# Designing a minibinder against a Bacteroidota cysteine dioxygenase

The target was cysteine dioxygenase from Bacteroidota.

Target sequence: MKSLKQTVEEIKAIVKQEGNHNVRTLASLFTAYPGTDWKQHINYENGVPVTTVLHQDKHLKMLLICWEGGQKSKKHGHPEGGGLIRVLSGTLLETRFAPDDENRMTGIYDYTARSGPAYIHDSEAFHIVENATDEPAVSLHLYSYGLTVSKYQLETSLEQLEQKLRSAA

Starting binder sequence: SQEALEQVEKLEDLLDETIEGIEKGVVEYFENLYASGLVSPKDVLRQFLKVKKAVMKFVNGGVAAVAKRRAEVLAQMKKEAAQ

Predicted structure:
């Protein structure tokens, strides 16, 4: 049975060989993971969903997120290479918003373990993910930073500094 | 060839280090300028926005150029493997 670690190593090999860091091209490998070793990483807390980093390097980040009933994320975007979401257990609700108008909802989708992976990129939408049920849910996430995470970090730092300077002006 | 791919990977590392250096340098410069009190907060912001625009244009161009080079090397390697 292929493990999470083996799946990560296969994804890393494809990224190295193909040079394309759009996460959509990794969807078949991401979906093909058949294992149950994600269960050793389950962790739930009151309040916000619990995120566990399964892998991170300069190109990729893989996360497991555990959602108690009623928990939801903030509205957010994704790194340059986009994101894939796969529900492993339970049900998650995704609400999508237009990237040029944070208040304009563009879609609502339910995902279960029987759903295929959902792809998202900032050119299409920002989103909120929510466990709108009473039962726990678990999701697996894969993000691509594209060529390097340093560009993403630069953008974040510049935005934070801009907000600091605007509040002082 | 594999040697060409290794040279692209070194170029990618250099780009990464350069972007990290830009981040640190720009943040430190403007934080110090603001803290100095020698320039009004409004003028610090104005200068920052001009630098931010220039930096992002440069970084985006560098990322695109390196990505293009990698694509060229991989395409050539695939062509050679098919012969």
């Amino acid at each position: 049975m292929k493990s999470l670690k083996q799946t990560v190593e296969e994804i890393k090999a494809i990224v190295k060989q193909e040079g394309n860091h759009n996460v959509r091209t990794l969807a078949s490998l991401f979906t093909a993971y058949p294992g149950t070793d994600w269960k050793q990483h389950i962790n739930y807390e009151n309040g916000v969903p619990v995120t566990t980093v399964l892998h991170q390097d300069k190109h990729l980040k893989m996360l497991l997120i555990c959602w108690e009933g009623g928990q939801k994320s903030k509205k957010h975007g994704h790194p340059e290479g986009g994101g894939l979401i796969r529900v492993l257990s339970g049900t998650l609700l995704e609400t999508r918003f237009a990237p040029d108008d944070e208040n304009r909802m563009t879609g609502i989708y339910d995902y279960t373990a029987r759903s295929g992976p959902a792809y998202i990129h900032d050119s299409e939408a920002f989103h909120i993910v929510e466990n709108a049920t009473d039962e726990p849910a678990v999701s697996l996430h894969l993000y691509s930073y594209g060529l390097t995470v340093s560009k993403y970090q630069l953008e974040t730092s510049l935005e934070q500094l801009e907000q600091k300077l605007r509040s002082a002006a | 060839s594999q040697e060409a791919l290794e040279q692209v990977e070194k170029l990618e590392d250099l780009l990464d280090e350069t972007i990290e250096g830009i981040e640190k340098g720009v943040v430190e410069y403007f934080e110090n300028l603001y803290a100095s009190g020698l320039v009004s907060p409004k003028d610090v912001l104005r200068q920052f926005l001009k630098v931010k625009k220039a930096v992002m244009k440069f970084v985006n161009g560098g990322v695109a150029a390196v990505a293009k080079r990698r694509a060229e090397v991989l395409a050539q390697m695939k062509k050679e493997a098919a012969q």

All structures and outcomes described here were computed, and none was measured in an experiment.

Round 1. Four binder mutations came together, Phe30 to Leu, Leu45 to Trp, Leu49 to Tyr and Val63 to Tyr, and the result ranked lower than the starting design. Trp45 added the target's Glu162 to its neighbors Leu165 and Arg166, while Tyr49 lost touch with that glutamate. Leu30 settled against target Leu161, and Tyr63 hydrogen-bonded to target Thr148. Elsewhere, binder Glu12 left target Leu147. No single mutation could be blamed, and the start remained the working design.

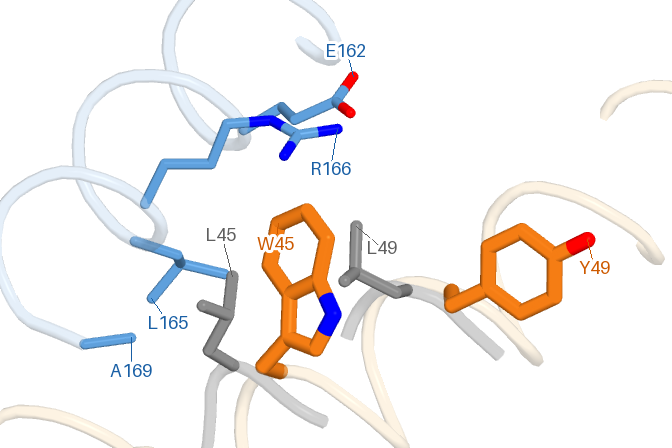
Leu45 to Trp and Leu49 to Tyr near target Glu162, Leu165, Arg166 and Ala169, with old side chains gray, new ones orange and target residues blue. Dashes in these pictures mark polar contacts in a single prediction; the text follows the consensus of the predictions, so the two can differ.

Round 2. Changing Glu20 to Asp, in the binder's first helix, left the ranking about the same. The glutamate had hydrogen-bonded to target Ser150, whereas the shorter aspartate only grazed Ser150 and Gln153. That bond apparently counted for little here, and the mutation was not kept.

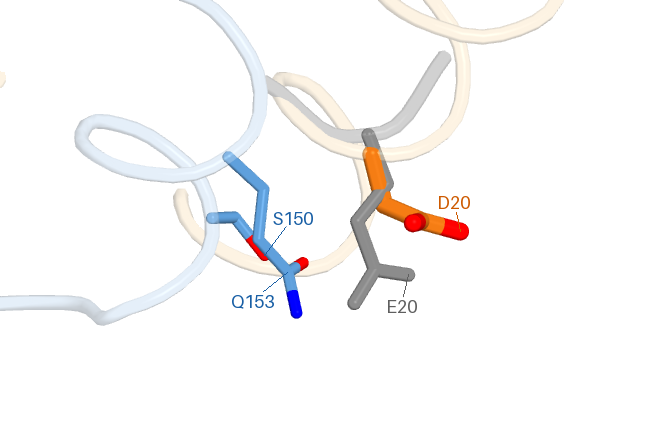
Glu20 to Asp beside target Ser150 and Gln153.

Round 3. Ser40 to Asp made no appreciable difference to the ranking. This residue sat in a binder loop, and neither side chain held a contact with the target, so the added charge had no evident partner. The serine stayed.

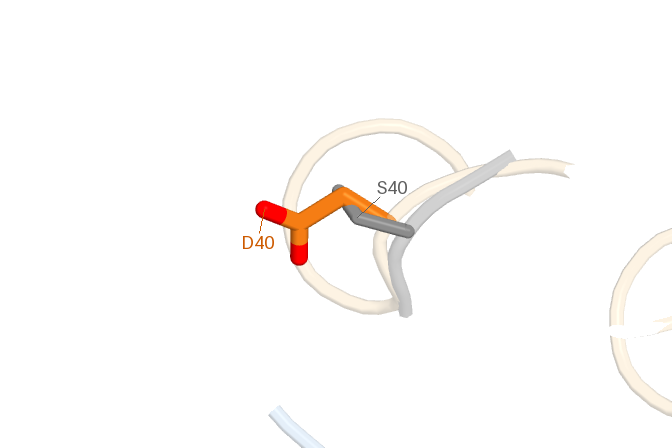
Ser40 to Asp, with no target residue close enough to be drawn.

Round 4. Asp16 to Gln, in the first helix, was predicted to improve binding. The aspartate had hydrogen-bonded to target Thr148 and Ser150. Glutamine kept the Thr148 bond and lay against target Lys58, although the bonds from binder positions 16 and 20 to Ser150 both disappeared. A longer, neutral side chain that could still hydrogen-bond perhaps fitted this spot better. This became the working design.

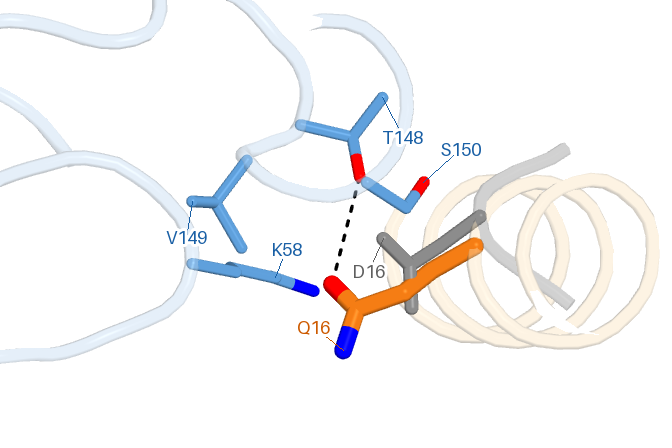
Asp16 to Gln among target Lys58, Thr148, Val149 and Ser150.

Round 5. With the new Gln16 changed to Ile, the design ranked lower. Isoleucine rested against target Gly146 and Leu147, giving up both the Lys58 contact and the hydrogen bond to Thr148. As aspartate and glutamine had each done better, the position seemed to prefer a polar side chain to a branched hydrocarbon. Gln16 was retained.

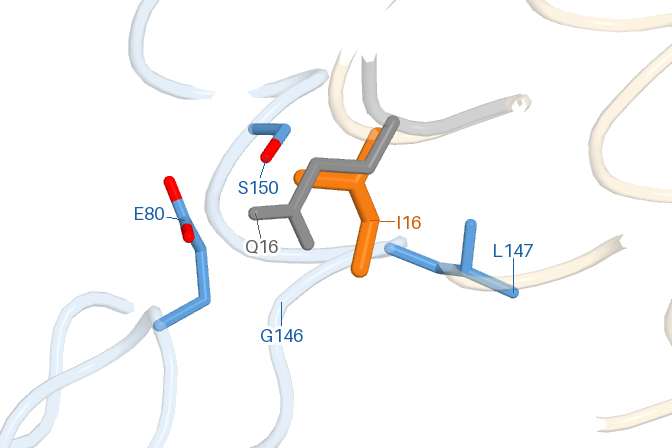
Gln16 to Ile near target Glu80, Gly146, Leu147 and Ser150, with the old binder laid onto the new pose.

Round 6. Val26 to Phe, further along the first helix, ranked about level with the working design. Valine had scarcely reached target Leu158, and the larger ring made proper contact with it. Binder Phe48 and Met56 already covered that leucine, which may be why more hydrophobic contact brought no gain. The mutation was dropped.

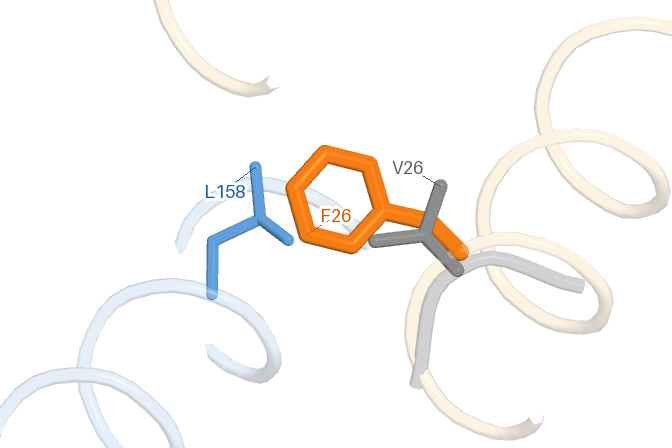
Val26 to Phe next to target Leu158.

Round 7. The mutation Glu9 to Ala was predicted to impair binding. In the working design, this glutamate early in the first helix formed a salt bridge with the target's Lys16. Alanine, short and uncharged, made no lasting contact. Binder Glu20 regained its bond to target Ser150, but that apparently did not make up for the lost charge pair, and Glu9 stayed.

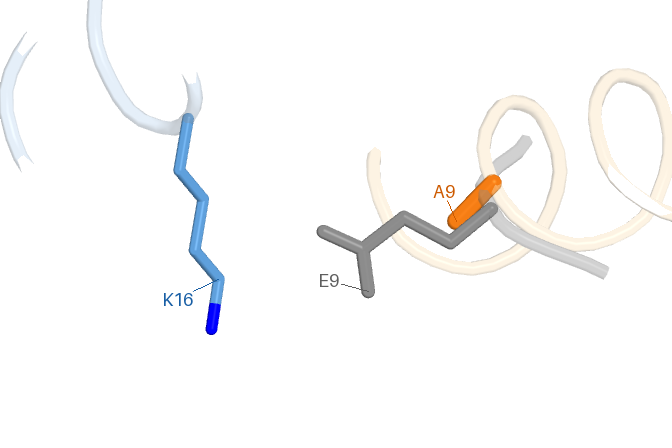
Glu9 to Ala opposite target Lys16.

Round 8. Tyr34 to Pro, Phe48 to Tyr, Val59 to Leu and Asn60 to Gln together ranked far lower. The binder moved on the target. Pro34 lost the tyrosine's contacts with target Lys164, Leu165 and Ala168, and Gln60 lost the asparagine's hydrogen bond to target Lys151. Leu59 kept the valine's partners, while Tyr48 stayed in place among its neighbors and hydrogen-bonded to the backbone of target Leu158. Proline lacks the backbone NH that a helix relies on, making it a plausible but unproven culprit. All four were discarded.

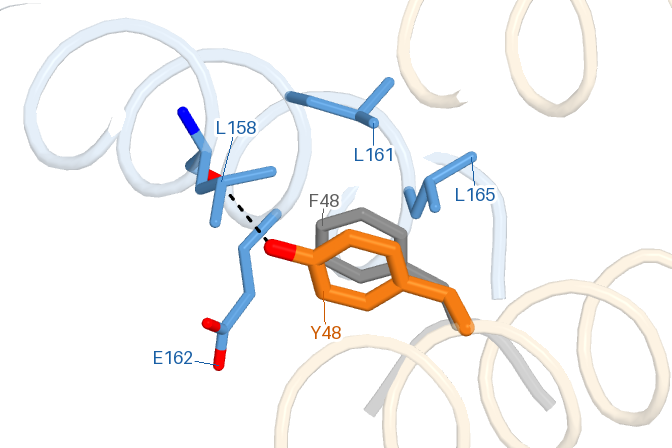
Phe48 to Tyr among target Leu158, Leu161, Glu162 and Leu165, with the old binder laid onto the new pose.

Round 9. A design combining Glu9 to Asp, Asp13 to Ile, Ile19 to Leu and Tyr34 to His ranked lower. Again the binder sat differently. Positions 9 and 13 gave up their salt bridges to target Lys16 and Lys58 and met target His21 instead. Leu19 kept target Ser150 but lost Lys151 and Leu154, and His34 held only target Leu165. Binder Met56 also came away from target Leu154 and Leu158. Losing both charge pairs and hydrophobic cover probably hurt, and the set was rejected.

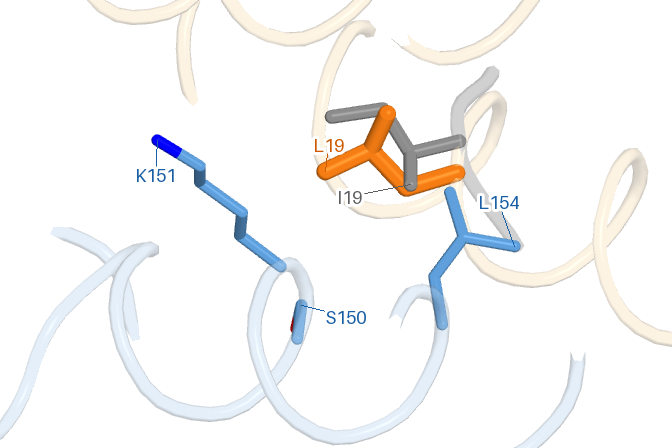
Ile19 to Leu near target Ser150, Lys151 and Leu154, with the old binder laid onto the new pose.

Round 10. Glu23 to Asp, Val26 to Ala, Arg70 to Leu and Leu74 to Phe were jointly predicted to impair binding. Asp23 still touched target Leu154 and hydrogen-bonded to Ser157, though it lay less closely against the serine. Leu70 lost the arginine's contact with target Gly19, while positions 26 and 74 remained on the fringe. These small differences did not clearly explain the result, and the working design stood.

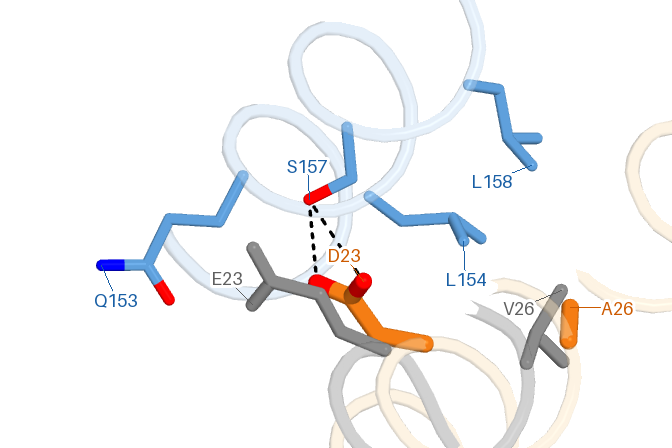
Glu23 to Asp and Val26 to Ala near target Gln153, Leu154, Ser157 and Leu158.

Round 11. After Tyr34 to Phe, the ranking was essentially unchanged. Both rings, late in the first helix, lay against target Lys164, Leu165 and Ala168. This suggested that the ring supplied the contact and the hydroxyl was dispensable. The tyrosine was kept.

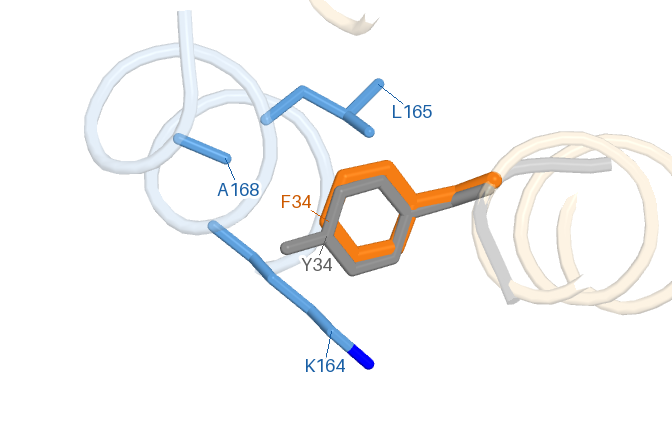
Tyr34 to Phe against target Lys164, Leu165 and Ala168.

Round 12. Pro41 to Lys, at the start of the second helix, ranked neither higher nor lower. Lysine touched target Ala168 as proline had, and its charge formed no salt bridge. This edge of the interface seemed tolerant, and the mutation was not carried forward.

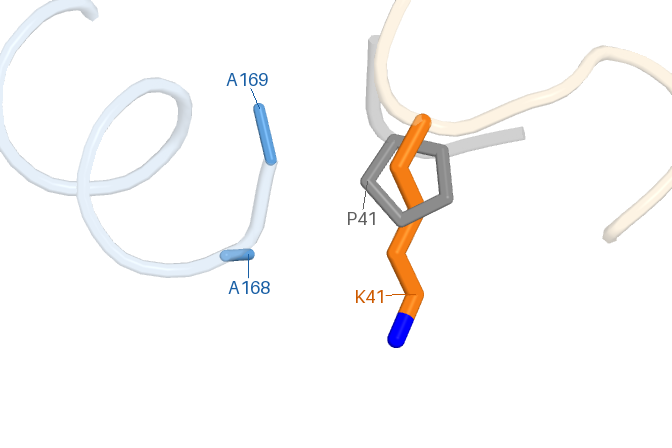
Pro41 to Lys near target Ala168 and Ala169.

Round 13. Replacing Arg70 with Gln, late in the second helix, ranked higher. Arginine had rested on target Gly19, whereas glutamine only brushed Gly19, Asn20, His21 and Leu147. Binder Gln16 also lost its bond to target Thr148, so the contacts did not explain the gain. Possibly a smaller, neutral, polar residue was easier to accommodate beside this target loop. Gln70 joined the working design.

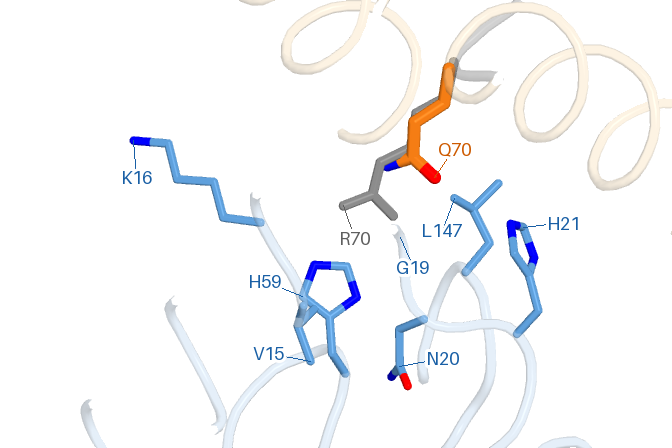
Arg70 to Gln near target Val15, Lys16, Gly19, Asn20, His21, His59 and Leu147.

Round 14. Phe30 to Val, in the first helix, ranked far lower. Locally, valine met target Leu161 and Leu165, where phenylalanine had only skimmed Leu161. Further away, however, binder Asp13 lost its salt bridge to target Lys58, binder Ile19 left target Ser150 and Lys151, and binder residues 12, 15 and 16 gathered on target Val149. In this setting, the smaller side chain may have let the helix settle less favorably. The mutation was set aside.

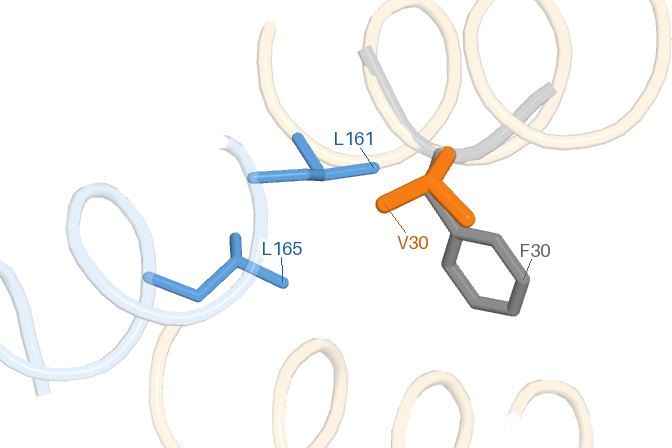
Phe30 to Val beside target Leu161 and Leu165, with the old binder laid onto the new pose.

Round 15. Glu20 to Asp, Glu23 to His, Phe30 to Val and Ala67 to Lys, made together, were predicted to improve binding. Asp20 hydrogen-bonded to target Ser150. His23 kept the glutamate's contacts with target Leu154 and Ser157, including the hydrogen bond, and added Gln153. Lys67 reached much further than alanine, lying along target His21 and Leu147 and forming a salt bridge with Glu80. Val30 again met target Leu161 and Leu165, but this time binder Asp13 and Ile19 kept their partners, and Gln16 recovered its bond to target Thr148. Earlier, Asp20 alone had been neutral and Val30 alone very costly, so His23, Lys67 or the combination probably supplied the gain. All four were carried forward.

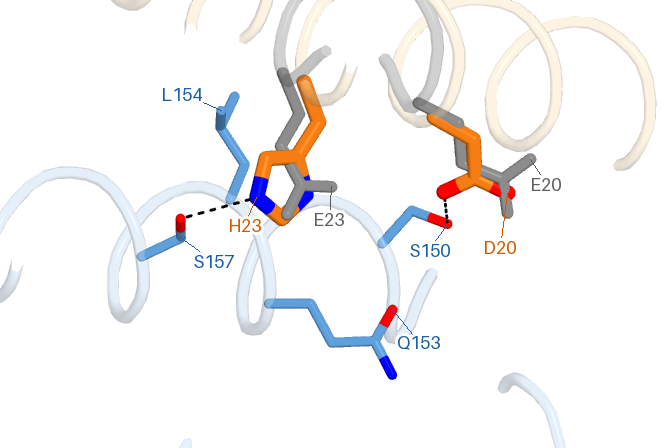
Glu23 to His and Glu20 to Asp near target Ser150, Gln153, Leu154 and Ser157.

That design was the best overall and ranked far higher than the start, with a confidently predicted interface. It carried Gln16, Asp20, His23, Val30, Lys67 and Gln70.

Final binder sequence: SQEALEQVEKLEDLLQETIDGIHKGVVEYVENLYASGLVSPKDVLRQFLKVKKAVMKFVNGGVAAVKKRQAEVLAQMKKEAAQ

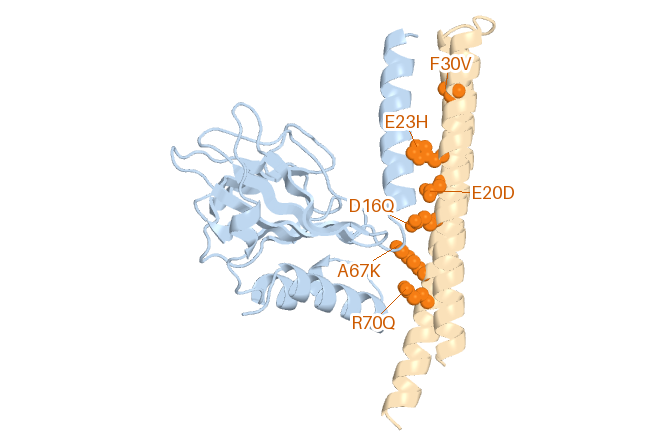
The whole final complex, with the target pale blue, the binder pale orange and the side chains that differ from the start as orange spheres.

The predictions favored a binder that covered the target's last helix, particularly Leu154, Leu158, Leu161 and Leu165, with hydrophobic side chains. Binder Ile19, Val44, Leu45, Phe48 and Met56 did much of this work, with an aromatic ring at 34 near the helix end and Val63 and Val66 on target Leu147. These roles were mostly read from contacts rather than tested singly.

Around that core, the predictions favored matched charges: acidic binder residues at 12 and 13 for target Lys58, and lysines at 52 and 67 for target Glu162 and Glu80. Glu9 was worth keeping, although its salt bridge was not among the final contacts. Glutamine was preferred at binder positions 16 and 70, while polar residues at 20, 23 and 60 hydrogen-bonded to target Ser150, Ser157 and Lys151.

The mutations tried singly at binder positions 26, 40 and 41 offered nothing. The predictions argued against isoleucine at 16, alanine at 9, valine at 30 without its accompanying mutations and, less certainly, proline at 34. A new local contact was no reliable gain when the rest of the binder lost its partners.